Redesigning a nanobody against a Lentilactobacillus 2'-5' RNA ligase

The surface that this nanobody covered on the 2'-5' RNA ligase from Lentilactobacillus was a patchwork of loops, strands and helix ends. It offered aromatic and aliphatic side chains to pack against, glutamines and exposed backbone for hydrogen bonding, and an acidic stretch near the C-terminus.

Target sequence: MMRSILIFPKLKNIELIQDVRKEIDPLYPHIRPHISLVFPFDSAAPDHDLIDQLSTTLASFPSFDATFSRVTGDPRSGYIWLAANKGRAEIQSIHDQLYSNPLLAPFKRNDLPYIPHITIGQVQSRKQAQIEISKLQLKGFHCSTRINTVSIERILESDDSDEFYQQKLI

Starting nanobody sequence: QVQLVETGGGLVQPGGSLKLSCAASGSRITFYKMGWYRQAPGKQRELVATMDSVGRSYSEDSVKGRFTISRDNAKNTVYLQMNSLKPEDTAVYYCNANSLRIIGLDYWGQGTQVTVSS

Here is the predicted structure of the unmutated complex.
Amino acid sequence: MMRSILIFPKLKNIELIQDVRKEIDPLYPHIRPHISLVFPFDSAAPDHDLIDQLSTTLASFPSFDATFSRVTGDPRSGYIWLAANKGRAEIQSIHDQLYSNPLLAPFKRNDLPYIPHITIGQVQSRKQAQIEISKLQLKGFHCSTRINTVSIERILESDDSDEFYQQKLI
Amino acid sequence: QVQLVETGGGLVQPGGSLKLSCAASGSRITFYKMGWYRQAPGKQRELVATMDSVGRSYSEDSVKGRFTISRDNAKNTVYLQMNSLKPEDTAVYYCNANSLRIIGLDYWGQGTQVTVSS
Repeated sequence: MMRSILIFPKLKNIELIQDVRKEIDPLYPHIRPHISLVFPFDSAAPDHDLIDQLSTTLASFPSFDATFSRVTGDPRSGYIWLAANKGRAEIQSIHDQLYSNPLLAPFKRNDLPYIPHITIGQVQSRKQAQIEISKLQLKGFHCSTRINTVSIERILESDDSDEFYQQKLI
Repeated sequence: QVQLVETGGGLVQPGGSLKLSCAASGSRITFYKMGWYRQAPGKQRELVATMDSVGRSYSEDSVKGRFTISRDNAKNTVYLQMNSLKPEDTAVYYCNANSLRIIGLDYWGQGTQVTVSS
């Protein structure tokens, strides 16, 4: 079963992000704007085990404000994203605590640093990525939200996101 | 967890054609940006062509108009049709699957040799 743990932020100006994603994000039709905490993993663990782990990890984690304004990415792989500013440390902490659990620890990537972000595109070449990042930096994106919910998704055979659990923060 | 197996390489004369195949297993190719890369002796591996999950293709200038990437989702297979082959196309050709959801996660095939020589 392919599942992940992520945040679906509630953004007032979400349509600015969706306008970009429609043109340059192949995931646009499959999943709304999100912040990955535990990247997609294939596991036989029952849903209730993941739910129990999430609930335990976040039992006393407070809600927090977050902003996303820095357009950057990984041009080598073609990724373009809004990097977190405010709330970055809190998102990092949730990521680290989730991956410290034995159920999820085997799936943690150790070859790249974790950068809290909202993906807005994936393009086909480094040159295209550099051009798109430069253009989008001129638009002056600034997204603010209050993070109060962490979700578990199942990734369907259609590549669509099936959000099946939501854990509130305090 | 994704395995990629390339076939279809070989020896061909200049001006000839080959079609490479990349059979994928362990996951569906529609979850990835699929690509063909090549590496000539003593050179760095270079991008040749890619196809994203929605079927948009890209080719490098050196092969544009001569090479065409395509896919068959039902067979979980990606192809590279290579026409008007030149000696400078001689290389090992590698299939690549680049995750759309996990940054920096790539799977590579073992490669297939293409030799363009008289």

Residues are numbered sequentially along each chain, not by an antibody convention. All structures and outcomes here were computed, so effects on binding are plausible estimates and were never measured.

In the starting model, the binder's CDR3 lay across target Leu27, Pro40, Tyr79 and Trp81. CDR2 met target Gln124 and Ser125, while CDR1 reached the acidic stretch at Glu157 and Asp159. Every substitution below was made in the binder, and each candidate was built on and compared with the current lead, initially the starting nanobody.

1. S53T was predicted to be deleterious. This CDR2 position only grazed target Pro26, whether it held serine or threonine. Farther away, binder Phe31 gained packing against target Glu157 and Ser158, while binder Arg101 lost its backbone hydrogen bond to target Tyr79. The extra methyl group may have nudged the loops, although the local contacts did not explain the result.

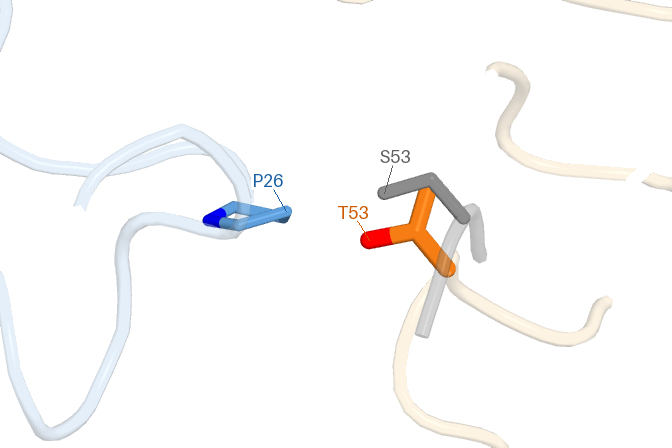
S53T beside target Pro26, with the old side chain in gray, the new one in orange and target residues in blue. Dashes in these pictures mark polar contacts in a single prediction; some don't hold up in repeat predictions, and the text doesn't count them.

2. S57D was predicted to be neutral. Both serine and aspartate at this CDR2 position made only glancing contact with target Gln124. The new negative charge had no evident partner, which probably explains why it mattered so little, and the current lead kept its serine.

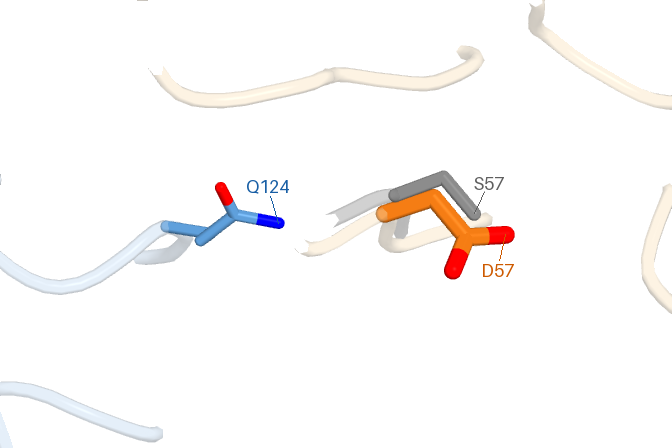
S57D shown with target Gln124.

3. T50H/S57M underperformed in silico. In CDR2, Thr50 had hydrogen-bonded to target Gln124, whereas histidine packed against that residue and bonded to its backbone. Met57 made no lasting contact with the target. As with S53T, binder Phe31 gained contacts in the acidic stretch and binder Arg101 lost its backbone bond to target Tyr79. The bulkier pair may have shifted the pose, but neither substitution could be blamed individually.

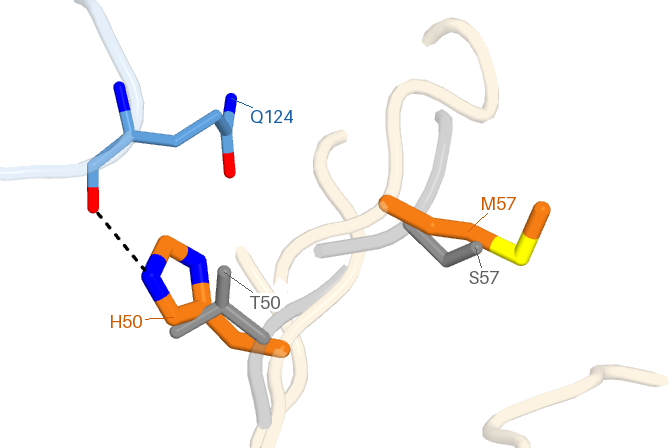
T50H/S57M shown with target Gln124.

4. D52H was computed to be unfavorable. Asp52 in CDR2 had only brushed target Gln124, and the histidine packed against both Gln124 and Pro26. More contact therefore did not mean a better design. The ring may have crowded the space between these target residues, or the lost carboxylate may have served a purpose that the contacts did not reveal.

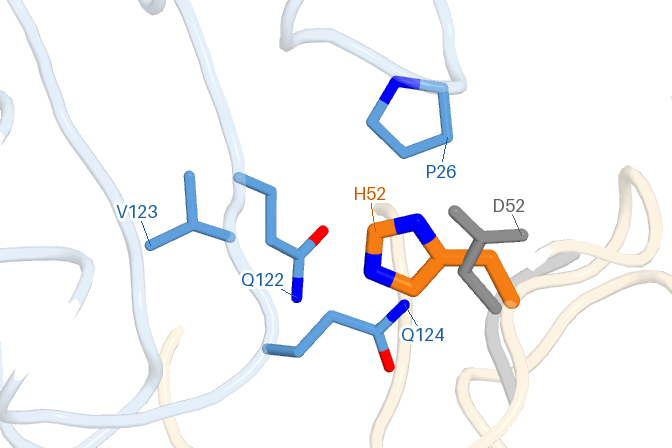
D52H among target Pro26, Gln122, Val123 and Gln124.

5. R56Y was predicted to be harmful. The backbone of this CDR2 residue hydrogen-bonded to target Gln124 both before and after the substitution. With that bond intact, the contacts offered no explanation, leaving arginine's charge or flexible reach as possible reasons.

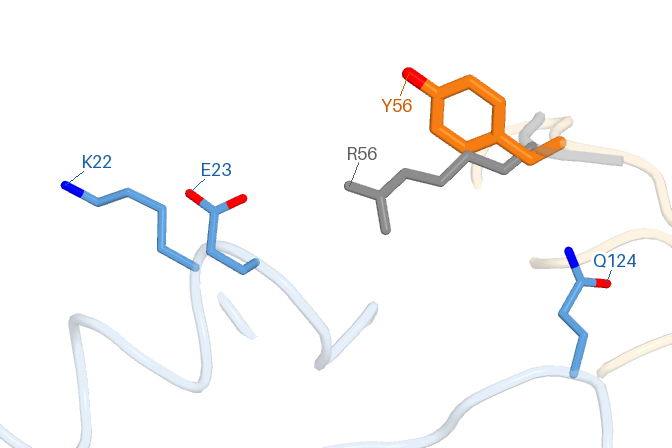
R56Y with target Lys22, Glu23 and Gln124.

6. R56S also underperformed the current lead in silico. Serine lost the backbone hydrogen bond and was left at the fringe of target Gln124. That loss may have contributed, but tyrosine had kept the bond and still fared worse, so the missing arginine side chain was the likelier common cause.

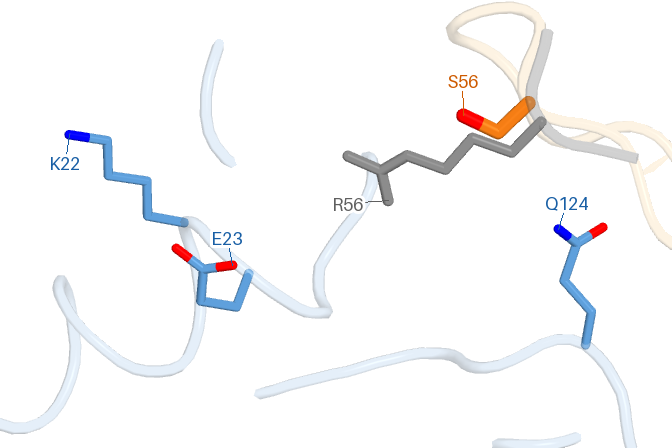
R56S with target Lys22, Glu23 and Gln124.

7. D52R was predicted to be strongly deleterious. Aspartate had sat lightly against target Gln124, but with arginine the complex could not be modelled with confidence, so no new contacts could be trusted. Together with D52H, this suggested that the position needed a small side chain, a negative charge, or both.

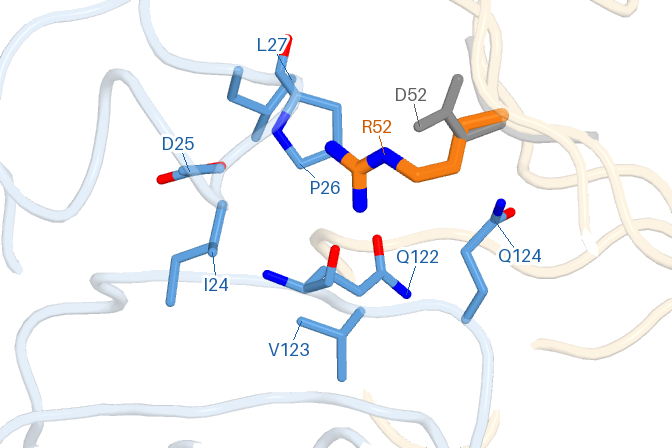
D52R laid onto the earlier design's pose, with target Ile24 through Leu27 and Gln122 through Gln124.

8. R56Q was computed to be unfavorable. Glutamine preserved the backbone hydrogen bond to target Gln124. Elsewhere, binder Phe31 picked up target Ser158 and binder Arg101 lost its backbone bond to target Tyr79. A fairly long, polar but uncharged side chain apparently could not stand in for arginine.

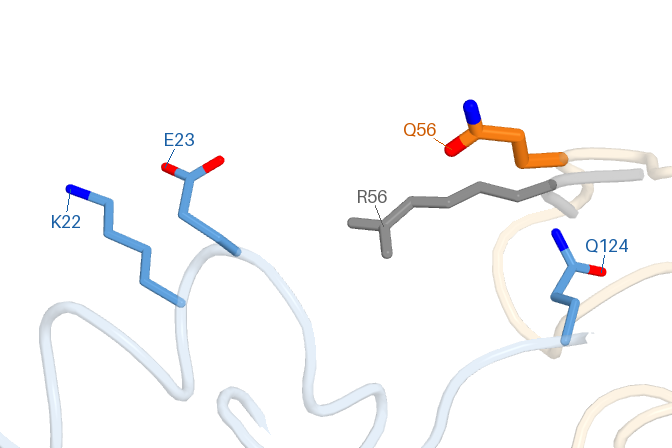
R56Q with target Lys22, Glu23 and Gln124.

9. R56D, a charge reversal, was predicted to be harmful. The backbone bond to target Gln124 survived again, binder Phe31 gained packing against target Ser158, and the backbone of binder Gly104 bonded to target Arg109. These additions did not make up for the substitution. Aspartate near target Glu23 might have been electrostatically unwelcome, but the uncharged replacements had also done worse, pointing again to the loss of arginine itself.

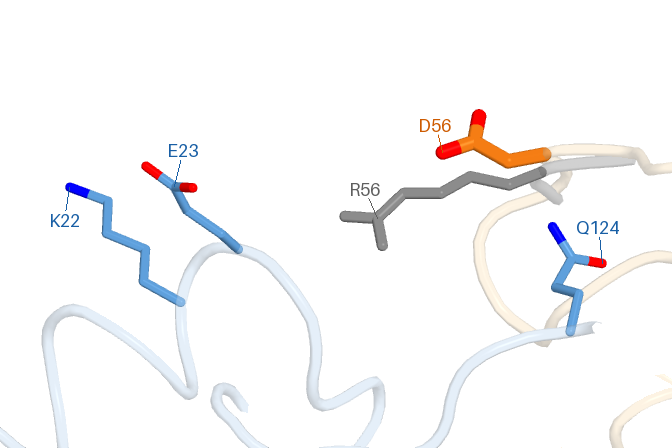
R56D with target Lys22, Glu23 and Gln124.

10. L100Q outperformed the current lead in silico and replaced it. In CDR3, leucine had packed against target Leu27, whereas glutamine packed against Pro26, and the backbone bond to target Tyr79 remained. Binder Asp52 gained a hydrogen bond to target Gln124 as binder Arg56 lost its own, and binder Ile103 reached target His117. Glutamine can pack with its methylene groups while keeping a polar tip, which may have suited this partly polar site and let CDR2 settle differently.

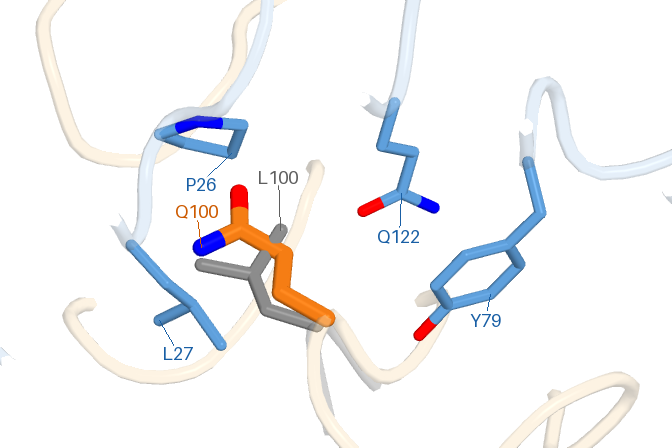
L100Q with target Pro26, Leu27, Tyr79 and Gln122.

11. T30S was predicted to be harmless but brought no benefit, and it was not carried forward. Thr30 in CDR1 had just skimmed target Asp159, and serine had no persistent target contact. Neighboring binder Phe31 gained packing against target Glu157. The threonine methyl group seemed to contribute little at this edge of the interface.

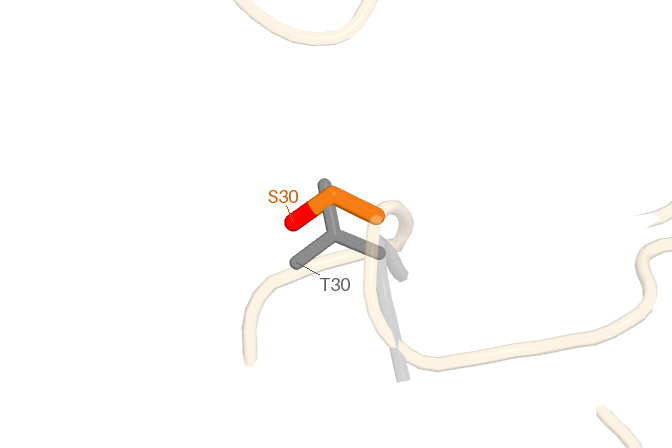
T30S, with no target residue close enough to be drawn.

12. S53R/S99H was computed to be highly unfavorable. Unlike the serine it replaced, Arg53 packed against target Pro26 and Asp159 and formed a salt bridge with the latter. His99 in CDR3 retained the backbone bond to target Tyr79. New hydrogen bonds linked binder Arg56, Gln100 and Gly104 to target Gln124, Gln122 and Arg109, respectively. However, binder Asp52 lost its bond to target Gln124, and binder Ile103 left target Asp74. Enlarging both serines may have strained the fit despite the salt bridge, though their separate effects were unknown.

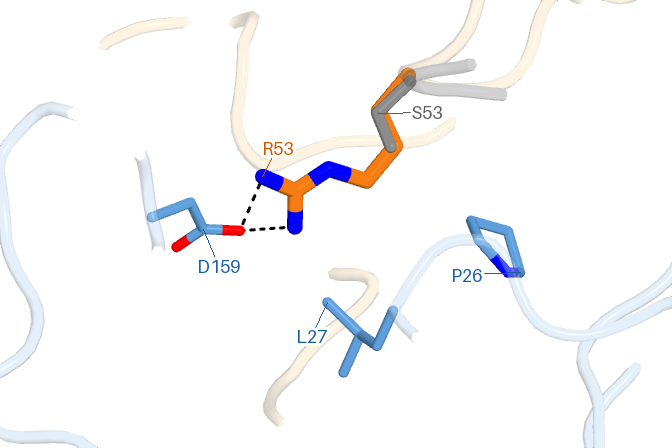
S53R with target Pro26, Leu27 and Asp159.

13. L105A made no appreciable difference in silico. Leu105 in CDR3 had packed against target Arg109, which alanine scarcely reached. Packing against a flexible, charged loop residue was presumably worth little here, and leucine stayed in the current lead.

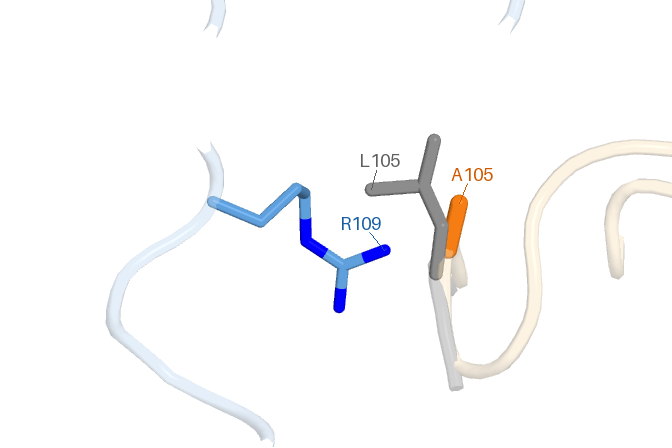
L105A beside target Arg109.

14. Y58S was predicted to be severely deleterious. The CDR2 tyrosine had spread across target Gln124, Ser125 and Gln128, while serine reached only Gln124. The effect extended to CDR3, where binder Ile102 lost target Phe39 and binder Ile103 lost target His117. The broad aromatic ring probably braced the nanobody against this polar surface and helped hold the whole pose.

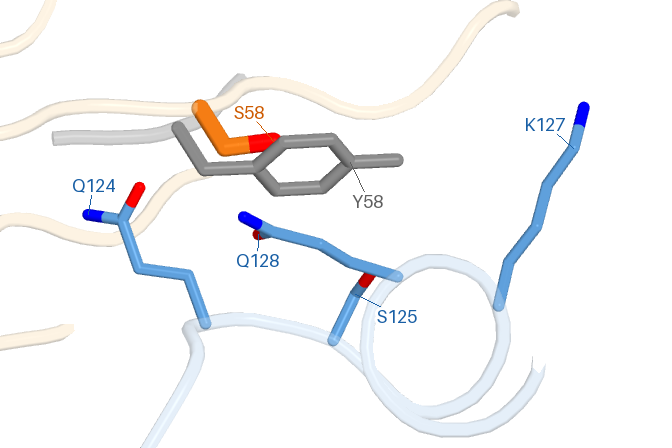
Y58S with target Gln124, Ser125, Lys127 and Gln128.

15. R56I underperformed by a wide margin in silico. In the current lead, Arg56 hydrogen-bonded to the backbone of target Lys22 and Glu23. Isoleucine lost these bonds and used its own backbone to bond to target Gln124. Binder Asp52 lost its bond to Gln124, and binder Ile103 lost target His117. Arginine's long, positive side chain is well suited to backbone carbonyls at the end of a helix, which may explain why none of the replacements tried here matched it.

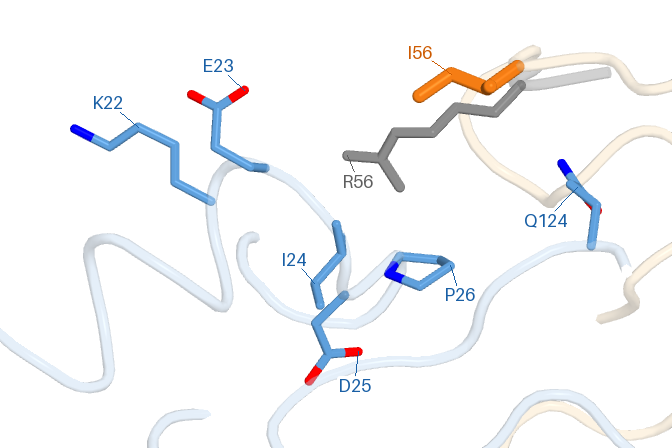
R56I with target Lys22 through Pro26 and Gln124.

16. F31L/R101Y was predicted to be beneficial and became the current lead. In CDR1, Leu31 packed against target Met2, where phenylalanine had rested on Asp159. In CDR3, Tyr101 kept arginine's packing against target Leu27, Pro40 and Ile155 and the backbone bond to Tyr79. It gave up the salt bridges to target Glu153 and Asp159 and the bond to the Asp159 backbone, while binder Ile102 lost target Pro40. Binder Arg28, however, gained salt bridges to target Glu157 and Asp159 and a bond to the Leu156 backbone. Both new side chains plausibly suited their hydrophobic neighbors, with Arg28 serving the acidic stretch, but neither substitution was tested alone.

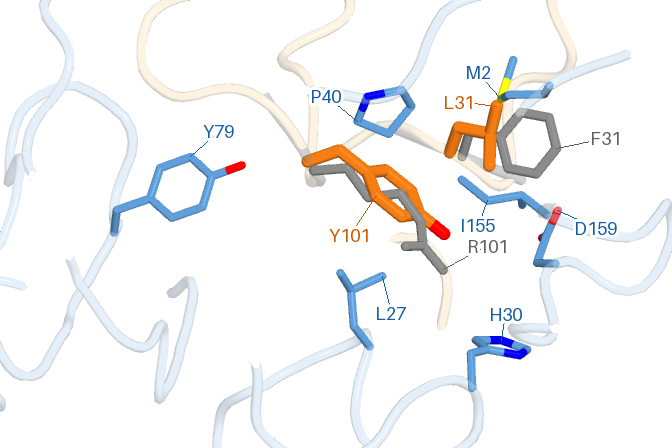
F31L/R101Y with target Met2, Leu27, His30, Pro40, Tyr79, Ile155 and Asp159.

17. I103P was computed to be favorable and was carried forward. Isoleucine at this CDR3 position had packed against target Asp74, Tyr79 and Trp81. Proline kept Tyr79 and Trp81 and exchanged Asp74 for Phe39, giving it an aromatic set of neighbors. Binder Lys33 and framework Leu47 also gained packing against target Gln124 and Ser125, respectively, and binder Thr50 gained a hydrogen bond to Gln124. Proline rings pack well on aromatic faces, and the restricted backbone may also have steadied the loop.

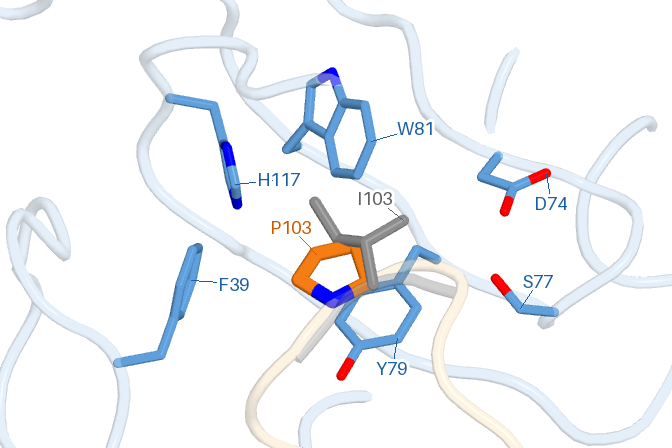
I103P with target Phe39, Asp74, Ser77, Tyr79, Trp81 and His117.

The best design overall carried F31L/L100Q/R101Y/I103P. It far outperformed the starting nanobody in silico, and its interface was predicted with confidence.

Final nanobody sequence: QVQLVETGGGLVQPGGSLKLSCAASGSRITLYKMGWYRQAPGKQRELVATMDSVGRSYSEDSVKGRFTISRDNAKNTVYLQMNSLKPEDTAVYYCNANSQYIPGLDYWGQGTQVTVSS

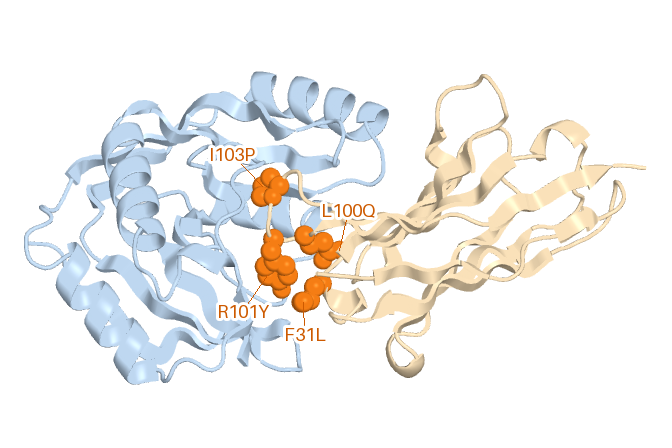
The final complex, with the target in pale blue, the binder in pale orange and the side chains that differ from the start as orange spheres.

For this target, the predictions favored a CDR3 whose backbone at positions 99 to 101 hydrogen-bonded to target Tyr79. They favored proline at binder position 103 against target Phe39, Tyr79 and Trp81, and glutamine at 100 beside target Pro26. Tyrosine at 101, against target Leu27, Pro40 and Ile155, was favored jointly with leucine at 31, against target Met2, while binder Arg28 paired with the acidic stretch.

In CDR2, the predictions favored keeping the broad ring of Tyr58 over target Gln124 and Ser125, the long cationic Arg56 at the backbone of target Lys22 and Glu23, and the small, acidic Asp52 beside target Gln124. Binder positions 30, 57 and 105 tolerated the single substitutions tried without gaining from them. The predictions argued against replacing Arg56, shrinking Tyr58, or adding bulk at 52 or 53, and against the enlarged pairs T50H/S57M and S53R/S99H, even where larger side chains brought new contacts.